Scientist: The starting design is a nanobody against bacterial methylglyoxal synthase.

The target sequence is: MNIALVAHDNLKHDIIEWALFNKGTLQKHVIYATGTTGRLLQEKGFGVHCLKSGPLGGDQQIGAMIAEGKLDILFFFVDPMAQQPHEPDITALRRICDTYRIPIATNRQTADFIISSPLFEGYIHELPDWSKYQNRKL

The binder sequence is: DVQLQESGGGLVQAGGSLRLSCAASGSLSSLENVGWWRQAPGKEREFVARILKDGSTLLADSVKGRFTISIDSAENTLALQMNRLKPEDTAVYYCFAWNRREYWGQGTQVTVSS

Folding the sequences together gives this model.
């Protein structure tokens, strides 16, 4: 599976701790992470593909992967109290996840349910059929 | 179903080079995720290198610039070229593939003497 890890600044250490705790399971998959999160995971010996930071387009890279059918699961640890312009945009990413039926976890508890589920191993992402929308007359 | 067989391990002096190979029963170039992992005595198995279906590669920071991963499509083998080897590179090296589940080889011992 292709899995992305994103966190708001105040949750960065939380997602890194969570990822390291689940390293045995996560490292079997292709892991993408944005900005400092990716670099910190690499320093801890985690096999991670580093995307750009949020300000440099990391969110757009993830969004493009979702739209192209190249992402299977998104772990995005959201700080509900942080409203900084440079923080990754959960609204846009959540919408594209819903459009393409990507499982998303926005907190550690939900992430724990997803990764411990019997459905996690061997998960096959089924792309939705939007042909009616794509073929609508403009 | 993928069967993996490593070869090319051995004893080498620090600063030397070694080339590992992994033969697979299925087409390696069709898989999303193939790579190399290693396990030193008393340590957890750690990521070394990965090659994706689009040909892009990822190496662990500890081996970046020294190791190269490649697929030989004609021989259907995954290779790890290891240069400027250090005693810290001493480990059992495992070939890895993902195809709906994990597949591992039996491992090959690499020992780097000072």
């Amino acid at each position: 599976m292709n899995i992305a890890l994103v966190a708001h600044d105040n949750l960065k250490h939380d997602i890194i701790e969570w990822a390291l705790f689940n390293k045995g399971t996560l490292q079997k998959h292709v892991i993408y992470a944005t900005g400092t999160t990716g670099r910190l995971l690499q320093e801890k010996g985690f096999g991670v593909h580093c995307l750009k930071s949020g300000p440099l387009g990391g969110d757009q890279q993830i969004g493009a992967m979702i739209a192209e059918g190249k992402l299977d699961i998104l772990f995005f640890f959201v700080d509900p109290m942080a409203q900084q312009p440079h923080e990754p945009d959960i609204t846009a990413l959540r919408r594209i996840c819903d459009t393409y039926r990507i499982p998303i976890a926005t907190n550690r508890q939900t992430a724990d349910f997803i990764i411990s589920s019997p459905l996690f191993e061997g998960y096959i992402h089924e792309l939705p059929d939007w042909s009616k929308y794509q073929n609508r007359k403009l | 179903d993928v069967q993996l067989q490593e070869s090319g391990g051995g004893l080498v002096q620090a600063g030397g080079s070694l080339r590992l190979s992994c033969a697979a029963s299925g087409s390696l170039s069709s898989l999303e995720n193939v790579g190399w992992w290693r396990q030193a005595p008393g340590k957890e198995r750690e990521f070394v290198a990965r090659i994706l279906k689009d040909g892009s590669t990822l190496l662990a920071d500890s081996v970046k610039g020294r190791f190269t991963i490649s697929i030989d499509s004609a021989e259907n083998t995954l290779a790890l070229q290891m240069n400027r080897l250090k005693p810290e590179d001493t480990a059992v090296y495992y070939c890895f593939a993902w195809n709906r589940r994990e597949y591992w080889g039996q491992g090959t011992q690499v020992t780097v003497s000072s």

Numbering each chain sequentially, rather than by an antibody scheme, how does the binder sit?

Colleague: All structures and binding changes here are computed predictions, not measurements. The binder's Phe96 and Glu102 lie against target Lys28, whose backbone accepts a hydrogen bond from binder Asn33. Nearby, binder Trp98 meets target His29, and the CDR2 loop covers target Val30 and Gly47 through His49. Binder Trp37, Phe47, Asp61 and Arg100 touch target Gln27, Gly47, Gln42 and Ile124, respectively.

Scientist: Take that design as the current lead. Its Leu52 rests on target Val30. Is p.Leu52Tyr a predicted gain, loss or neutral change for binding?

Colleague: A large predicted loss, with no reliable placement of the mutant. The bulky ring may not fit beside Val30.

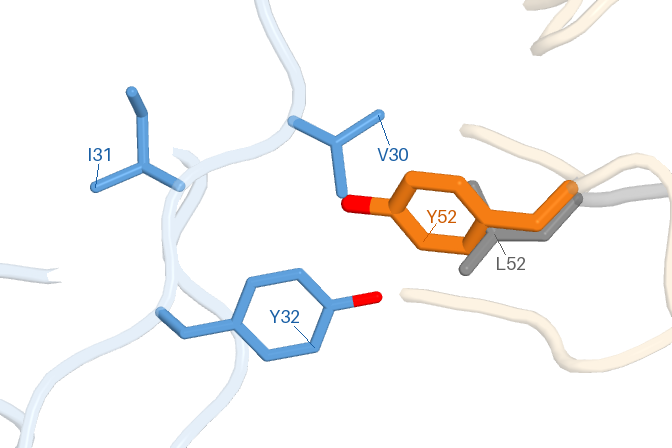
The p.Leu52Tyr mutant is overlaid on the earlier pose, with the old side chain gray, the new one orange, and target Val30, Ile31 and Tyr32 blue. These views use one predicted model apiece and draw its polar contacts as dashes; the description keeps to bonds found in a majority of the models.

Scientist: Binder Arg50 hydrogen-bonds to the backbone of target Gln27 and His29. Is p.Arg50Met likely to strengthen binding?

Colleague: No, it is predicted to weaken it, and the pose becomes uncertain. Flexible methionine cannot make those bonds and perhaps offers too little in exchange.

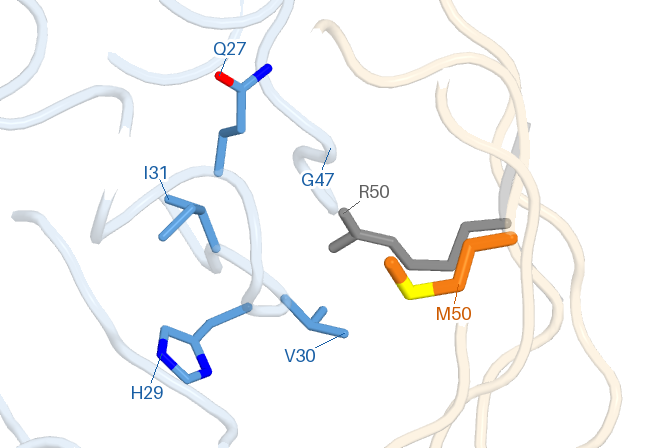
The p.Arg50Met substitution is shown with target Gln27, His29 and Gly47.

Scientist: Binder Asn33 bonds to target Lys28's backbone and touches Val30, while binder Leu58 lies along target Gly47, Val48 and His49. Assume p.Asn33His and p.Leu58Ile are introduced together. Is binding predicted to drop?

Colleague: No, it's predicted to rise, and this mutant becomes the current lead. His33 and Ile58 keep the same partners, so the contacts don't explain the gain. The fit may be snugger, but neither substitution can be credited alone.

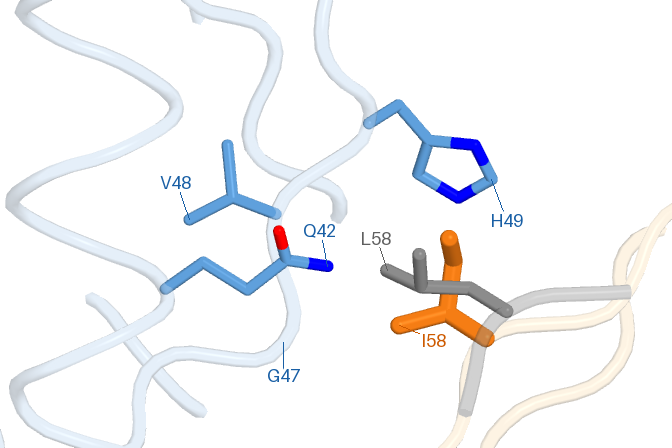
The p.Leu58Ile substitution appears beside target Gln42, Gly47, Val48 and His49.

Scientist: Binder Glu32, in CDR1, only grazes target Met1. Following p.Glu32Gly, how does the mutant compare with the current lead?

Colleague: It is predicted to bind worse. Gly32 makes no lasting contact with the target. With so little contact to lose, the cost may come from glycine loosening the loop.

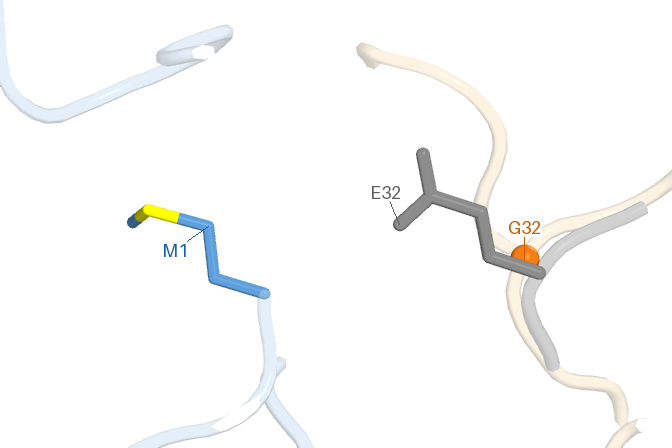
The p.Glu32Gly substitution is drawn with target Met1.

Scientist: Binder His33 bonds to the target backbone at Lys28 and leans on Val30. Does p.His33Ser make the association less stable?

Colleague: Yes, the modelled association becomes much less stable, without a dependable pose. Serine is probably too short to reach both partners, as asparagine and histidine do.

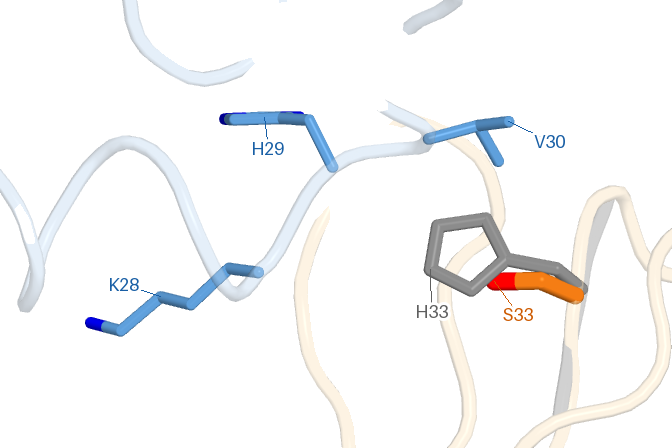
The p.His33Ser mutant is superimposed on the earlier pose beside target Lys28, His29 and Val30.

Scientist: Binder Glu102, in CDR3, lies against target Lys28 and forms a salt bridge with it. Does p.Glu102Trp give better affinity than the current lead has?

Colleague: No, far poorer predicted affinity, and the binder's placement is unresolved. Tryptophan removes the negative charge paired with the lysine and adds bulk, and either could hurt.

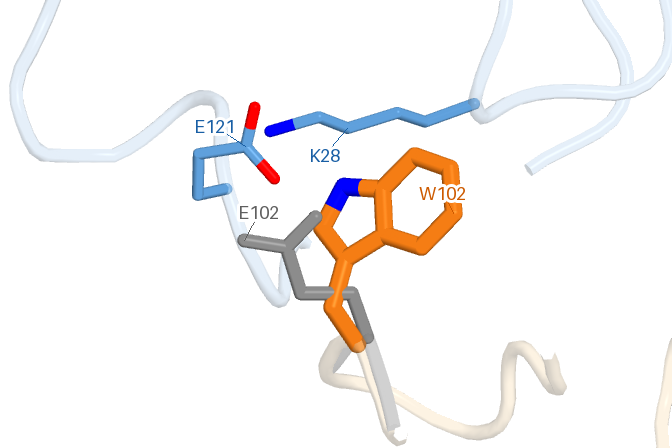
The p.Glu102Trp mutant is laid over the earlier pose with target Lys28 and Glu121.

Scientist: Binder Trp98, also in CDR3, sits against target His29. Would you label p.Trp98Asn a gain, a loss or neutral?

Colleague: A large loss in predicted binding, with no trustworthy pose. A small polar amide probably cannot replace the broad ring surface against the histidine.

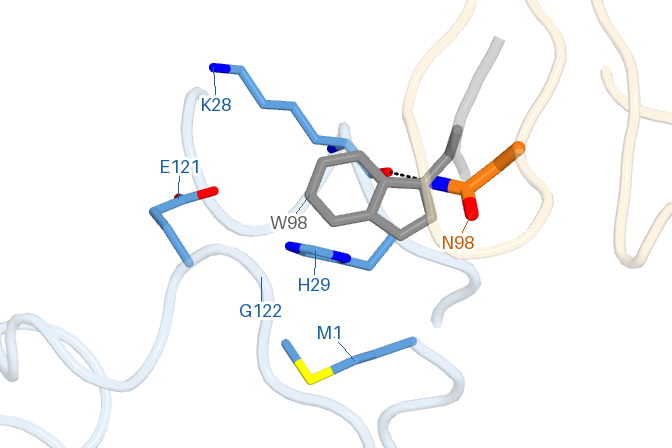
The p.Trp98Asn substitution is shown near target Lys28, His29 and Gly122.

Scientist: At that same contact with target His29, is p.Trp98Phe likely to strengthen binding?

Colleague: No, it is expected to weaken it greatly, again leaving the pose in doubt. An aromatic ring alone seems insufficient, so tryptophan's size or shape may matter.

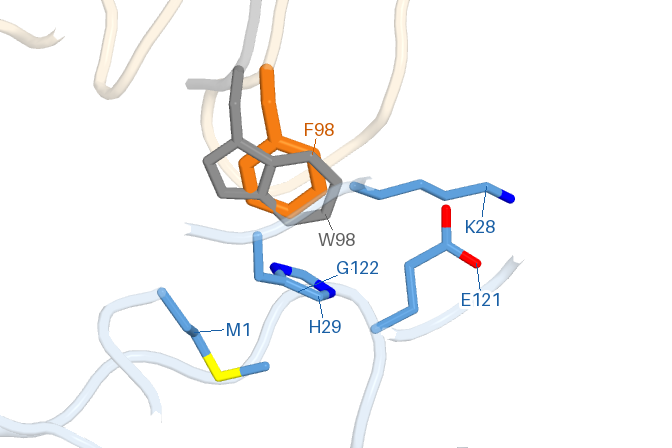
The p.Trp98Phe substitution appears with target Lys28, His29 and Gly122.

Scientist: Binder Phe96 touches target Lys28, next to where binder Trp98 meets target His29. Assume p.Phe96Thr and p.Trp98Leu are both introduced. Is binding predicted to drop?

Colleague: Yes, it's predicted to drop sharply, and no clear arrangement emerges. Removing both rings plausibly strips away packing, though their separate costs are unknown.

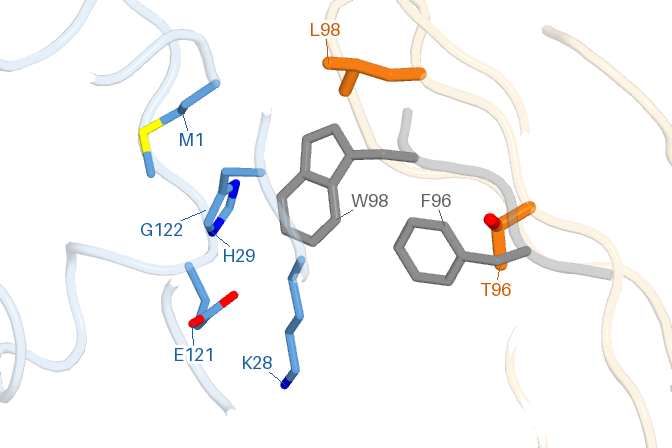
The p.Phe96Thr and p.Trp98Leu substitutions are drawn near target Lys28 and His29.

Scientist: In the current lead, Arg50 bonds to the target backbone at Gln27, His29 and Gly47, while binder Ser56 just brushes target His49. Following p.Arg50Asp and p.Ser56Val, how does binding compare?

Colleague: The mutant is predicted to bind far worse and cannot be placed reliably. Short, negative aspartate probably suits backbone carbonyl oxygens poorly, but the valine may contribute too.

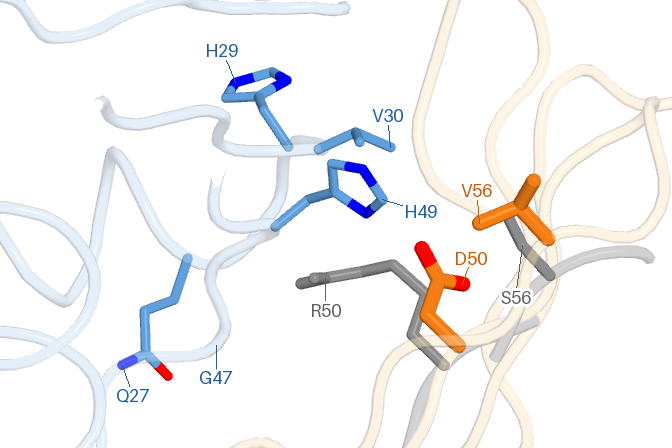
The p.Arg50Asp and p.Ser56Val substitutions are shown with target Gln27, His29, Gly47 and His49.

Scientist: Binder Leu52 contacts target Val30, and binder Ser56 skims target His49. Do p.Leu52Arg and p.Ser56Ile together make the association less stable?

Colleague: Yes, its computed stability falls steeply, with no settled pose. A long, charged arginine may be hard to accommodate by Val30, or the branched isoleucine may disturb CDR2.

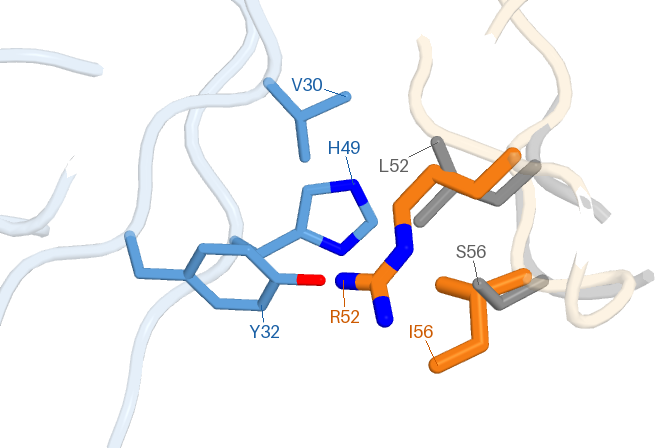
The p.Leu52Arg and p.Ser56Ile substitutions are overlaid on the earlier pose near target Val30, Tyr32 and His49.

Scientist: Binder Glu32 has only its faint contact with target Met1. Does p.Glu32Tyr give better affinity than the current lead has?

Colleague: No, much poorer predicted affinity, and the docking is uncertain. Losing so faint a contact hardly explains that; perhaps the ring lacks room.

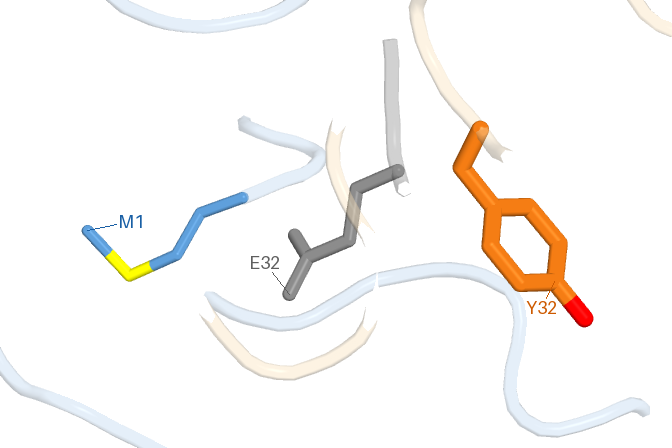
The p.Glu32Tyr substitution appears beside target Met1.

Scientist: Binder Arg50 still bonds to the backbone of target Gln27, His29 and Gly47. Is p.Arg50Phe a gain, a loss or neutral?

Colleague: A predicted gain in binding, so Phe50 joins His33 and Ile58 in the current lead. It gives up those bonds and rests against target Gly47. Binder Phe47 also picks up target Phe46, while binder Glu32 comes near the similarly charged target Asp72. A flat, rigid ring may cover this stretch of backbone in a way methionine and aspartate cannot, outweighing the lost bonds.

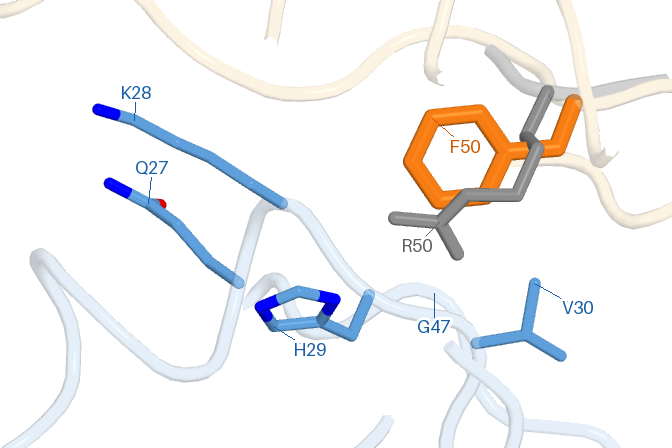
The p.Arg50Phe substitution is drawn with target Gln27, Lys28, His29 and Gly47.

Scientist: Binder Glu32 now bonds to target Met1's backbone near Asp72, and binder Trp98 touches target Lys28 and His29. Is p.Glu32Phe with p.Trp98Gln likely to strengthen binding?

Colleague: No, the pair is predicted to weaken it severely, leaving no credible pose. Added bulk at 32 and lost ring surface at 98 both resemble earlier losses, so either could be responsible.

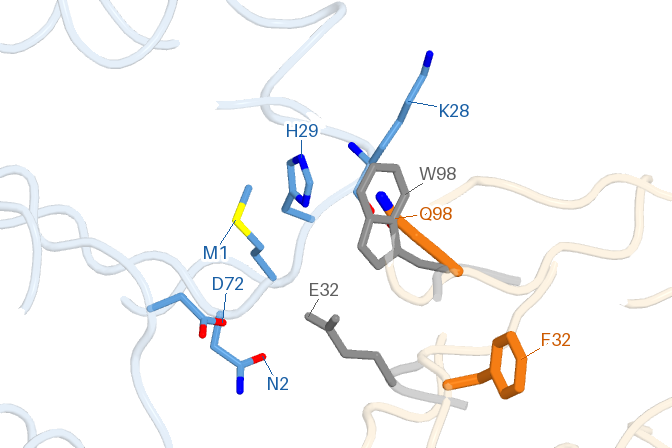
The p.Glu32Phe and p.Trp98Gln substitutions are superimposed on the earlier pose with target Met1, Lys28, His29 and Asp72.

Scientist: Binder Leu52 still rests on target Val30. Assume p.Leu52Gln is introduced. Is binding predicted to drop?

Colleague: No, it's predicted to rise, and this mutant becomes the current lead. Gln52 keeps the Val30 contact and adds hydrogen bonds to target Asn2, Tyr32 and His49. Binder Phe50 now meets target Lys28, and binder Ile58 reaches target Val30. Glutamine seems to satisfy the polar groups around the valine without tyrosine's bulk or arginine's charge.

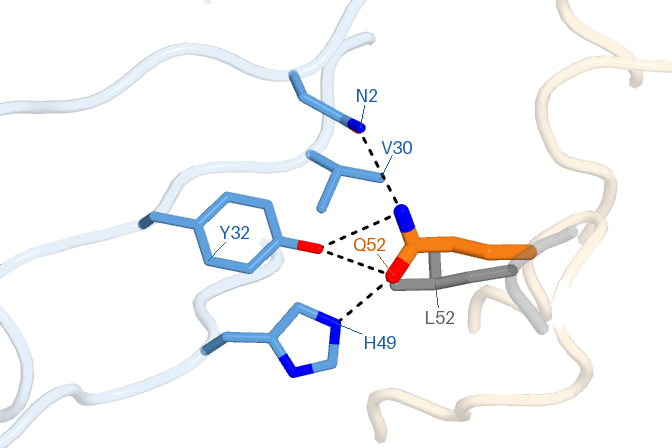
The p.Leu52Gln substitution is shown among target Asn2, Val30, Tyr32 and His49.

Scientist: Binder Ile58 touches target Val30, Gly47, Val48 and His49, and binder Phe96 touches target Lys28. Following p.Ile58Tyr and p.Phe96Tyr, how does the mutant compare with the current lead?

Colleague: It is expected to bind much worse, and its position on the target is unclear. A ring at 58 may crowd the site, or the new hydroxyl at 96 may be buried without a partner. The effects can't be separated.

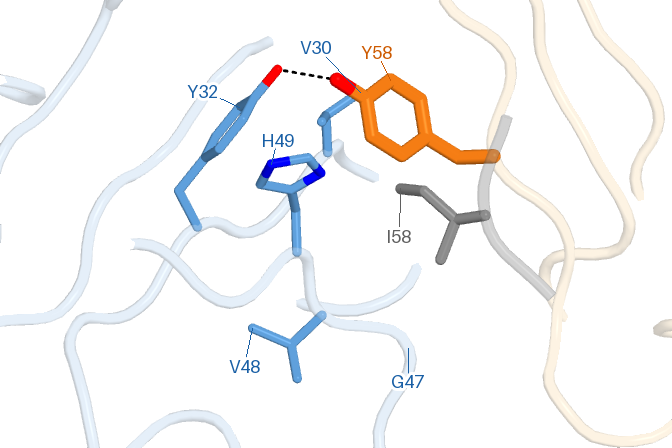
The p.Ile58Tyr substitution appears with target Val30, Gly47, Val48 and His49.

Scientist: Binder Glu32 retains its bond to target Met1's backbone, close to Asp72. Does p.Glu32Asp make the association less stable?

Colleague: No, predicted stability is about the same, so the current lead keeps Glu32. Aspartate preserves both the bond and the nearness of like charges, which probably explains the tie.

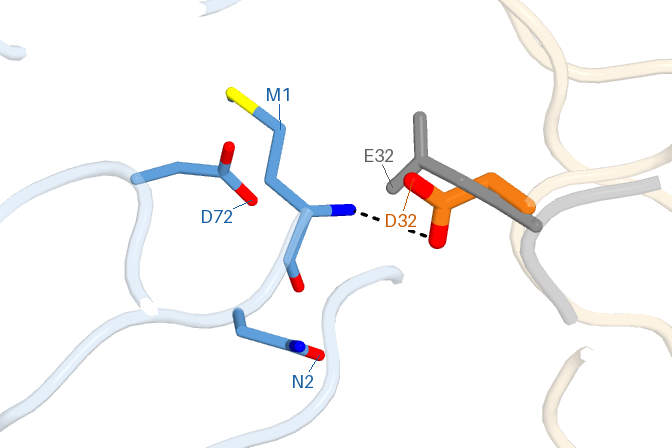
The p.Glu32Asp substitution is drawn beside target Met1, Asn2 and Asp72.

Scientist: Which design comes out best overall?

Colleague: The one carrying p.Asn33His, p.Arg50Phe, p.Leu52Gln and p.Leu58Ile. It is predicted to bind far better than the starting design, and its interface is modelled with confidence.

Its sequence is: DVQLQESGGGLVQAGGSLRLSCAASGSLSSLEHVGWWRQAPGKEREFVAFIQKDGSTILADSVKGRFTISIDSAENTLALQMNRLKPEDTAVYYCFAWNRREYWGQGTQVTVSS

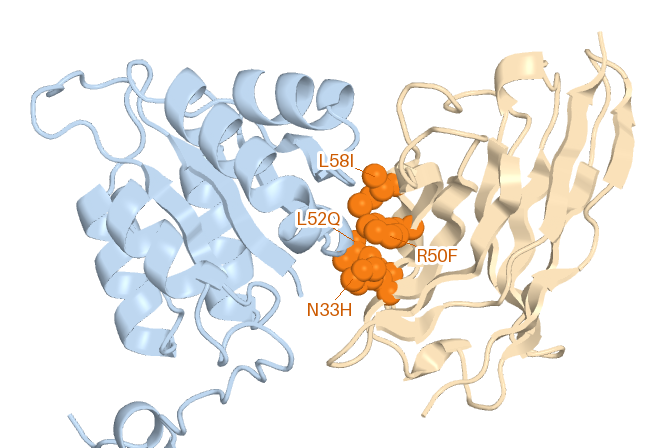
The whole final complex shows the target in pale blue and the binder in pale orange, with side chains that differ from the start as orange spheres.

Scientist: What does this target want from a binder?

Colleague: The predictions favor enclosing target Lys28 and His29. Binder Trp37, Phe50, Phe96 and Trp98 surround the lysine with rings, Glu102 pairs with its charge, and His33 bonds to its backbone. Binder His33 and Trp98 also cover the target histidine.

Around target Val30, they favor a neutral amide at binder position 52, able both to pack and to hydrogen-bond, with a branched aliphatic side chain at 58. At binder position 50, phenylalanine does better than arginine or methionine, and at 32 either acidic residue serves.

On the binder, they argue against replacing Trp98 even with phenylalanine, shrinking 33 to serine, trading Glu102 for tryptophan, placing tyrosine at 52, or putting glycine or a large ring at 32.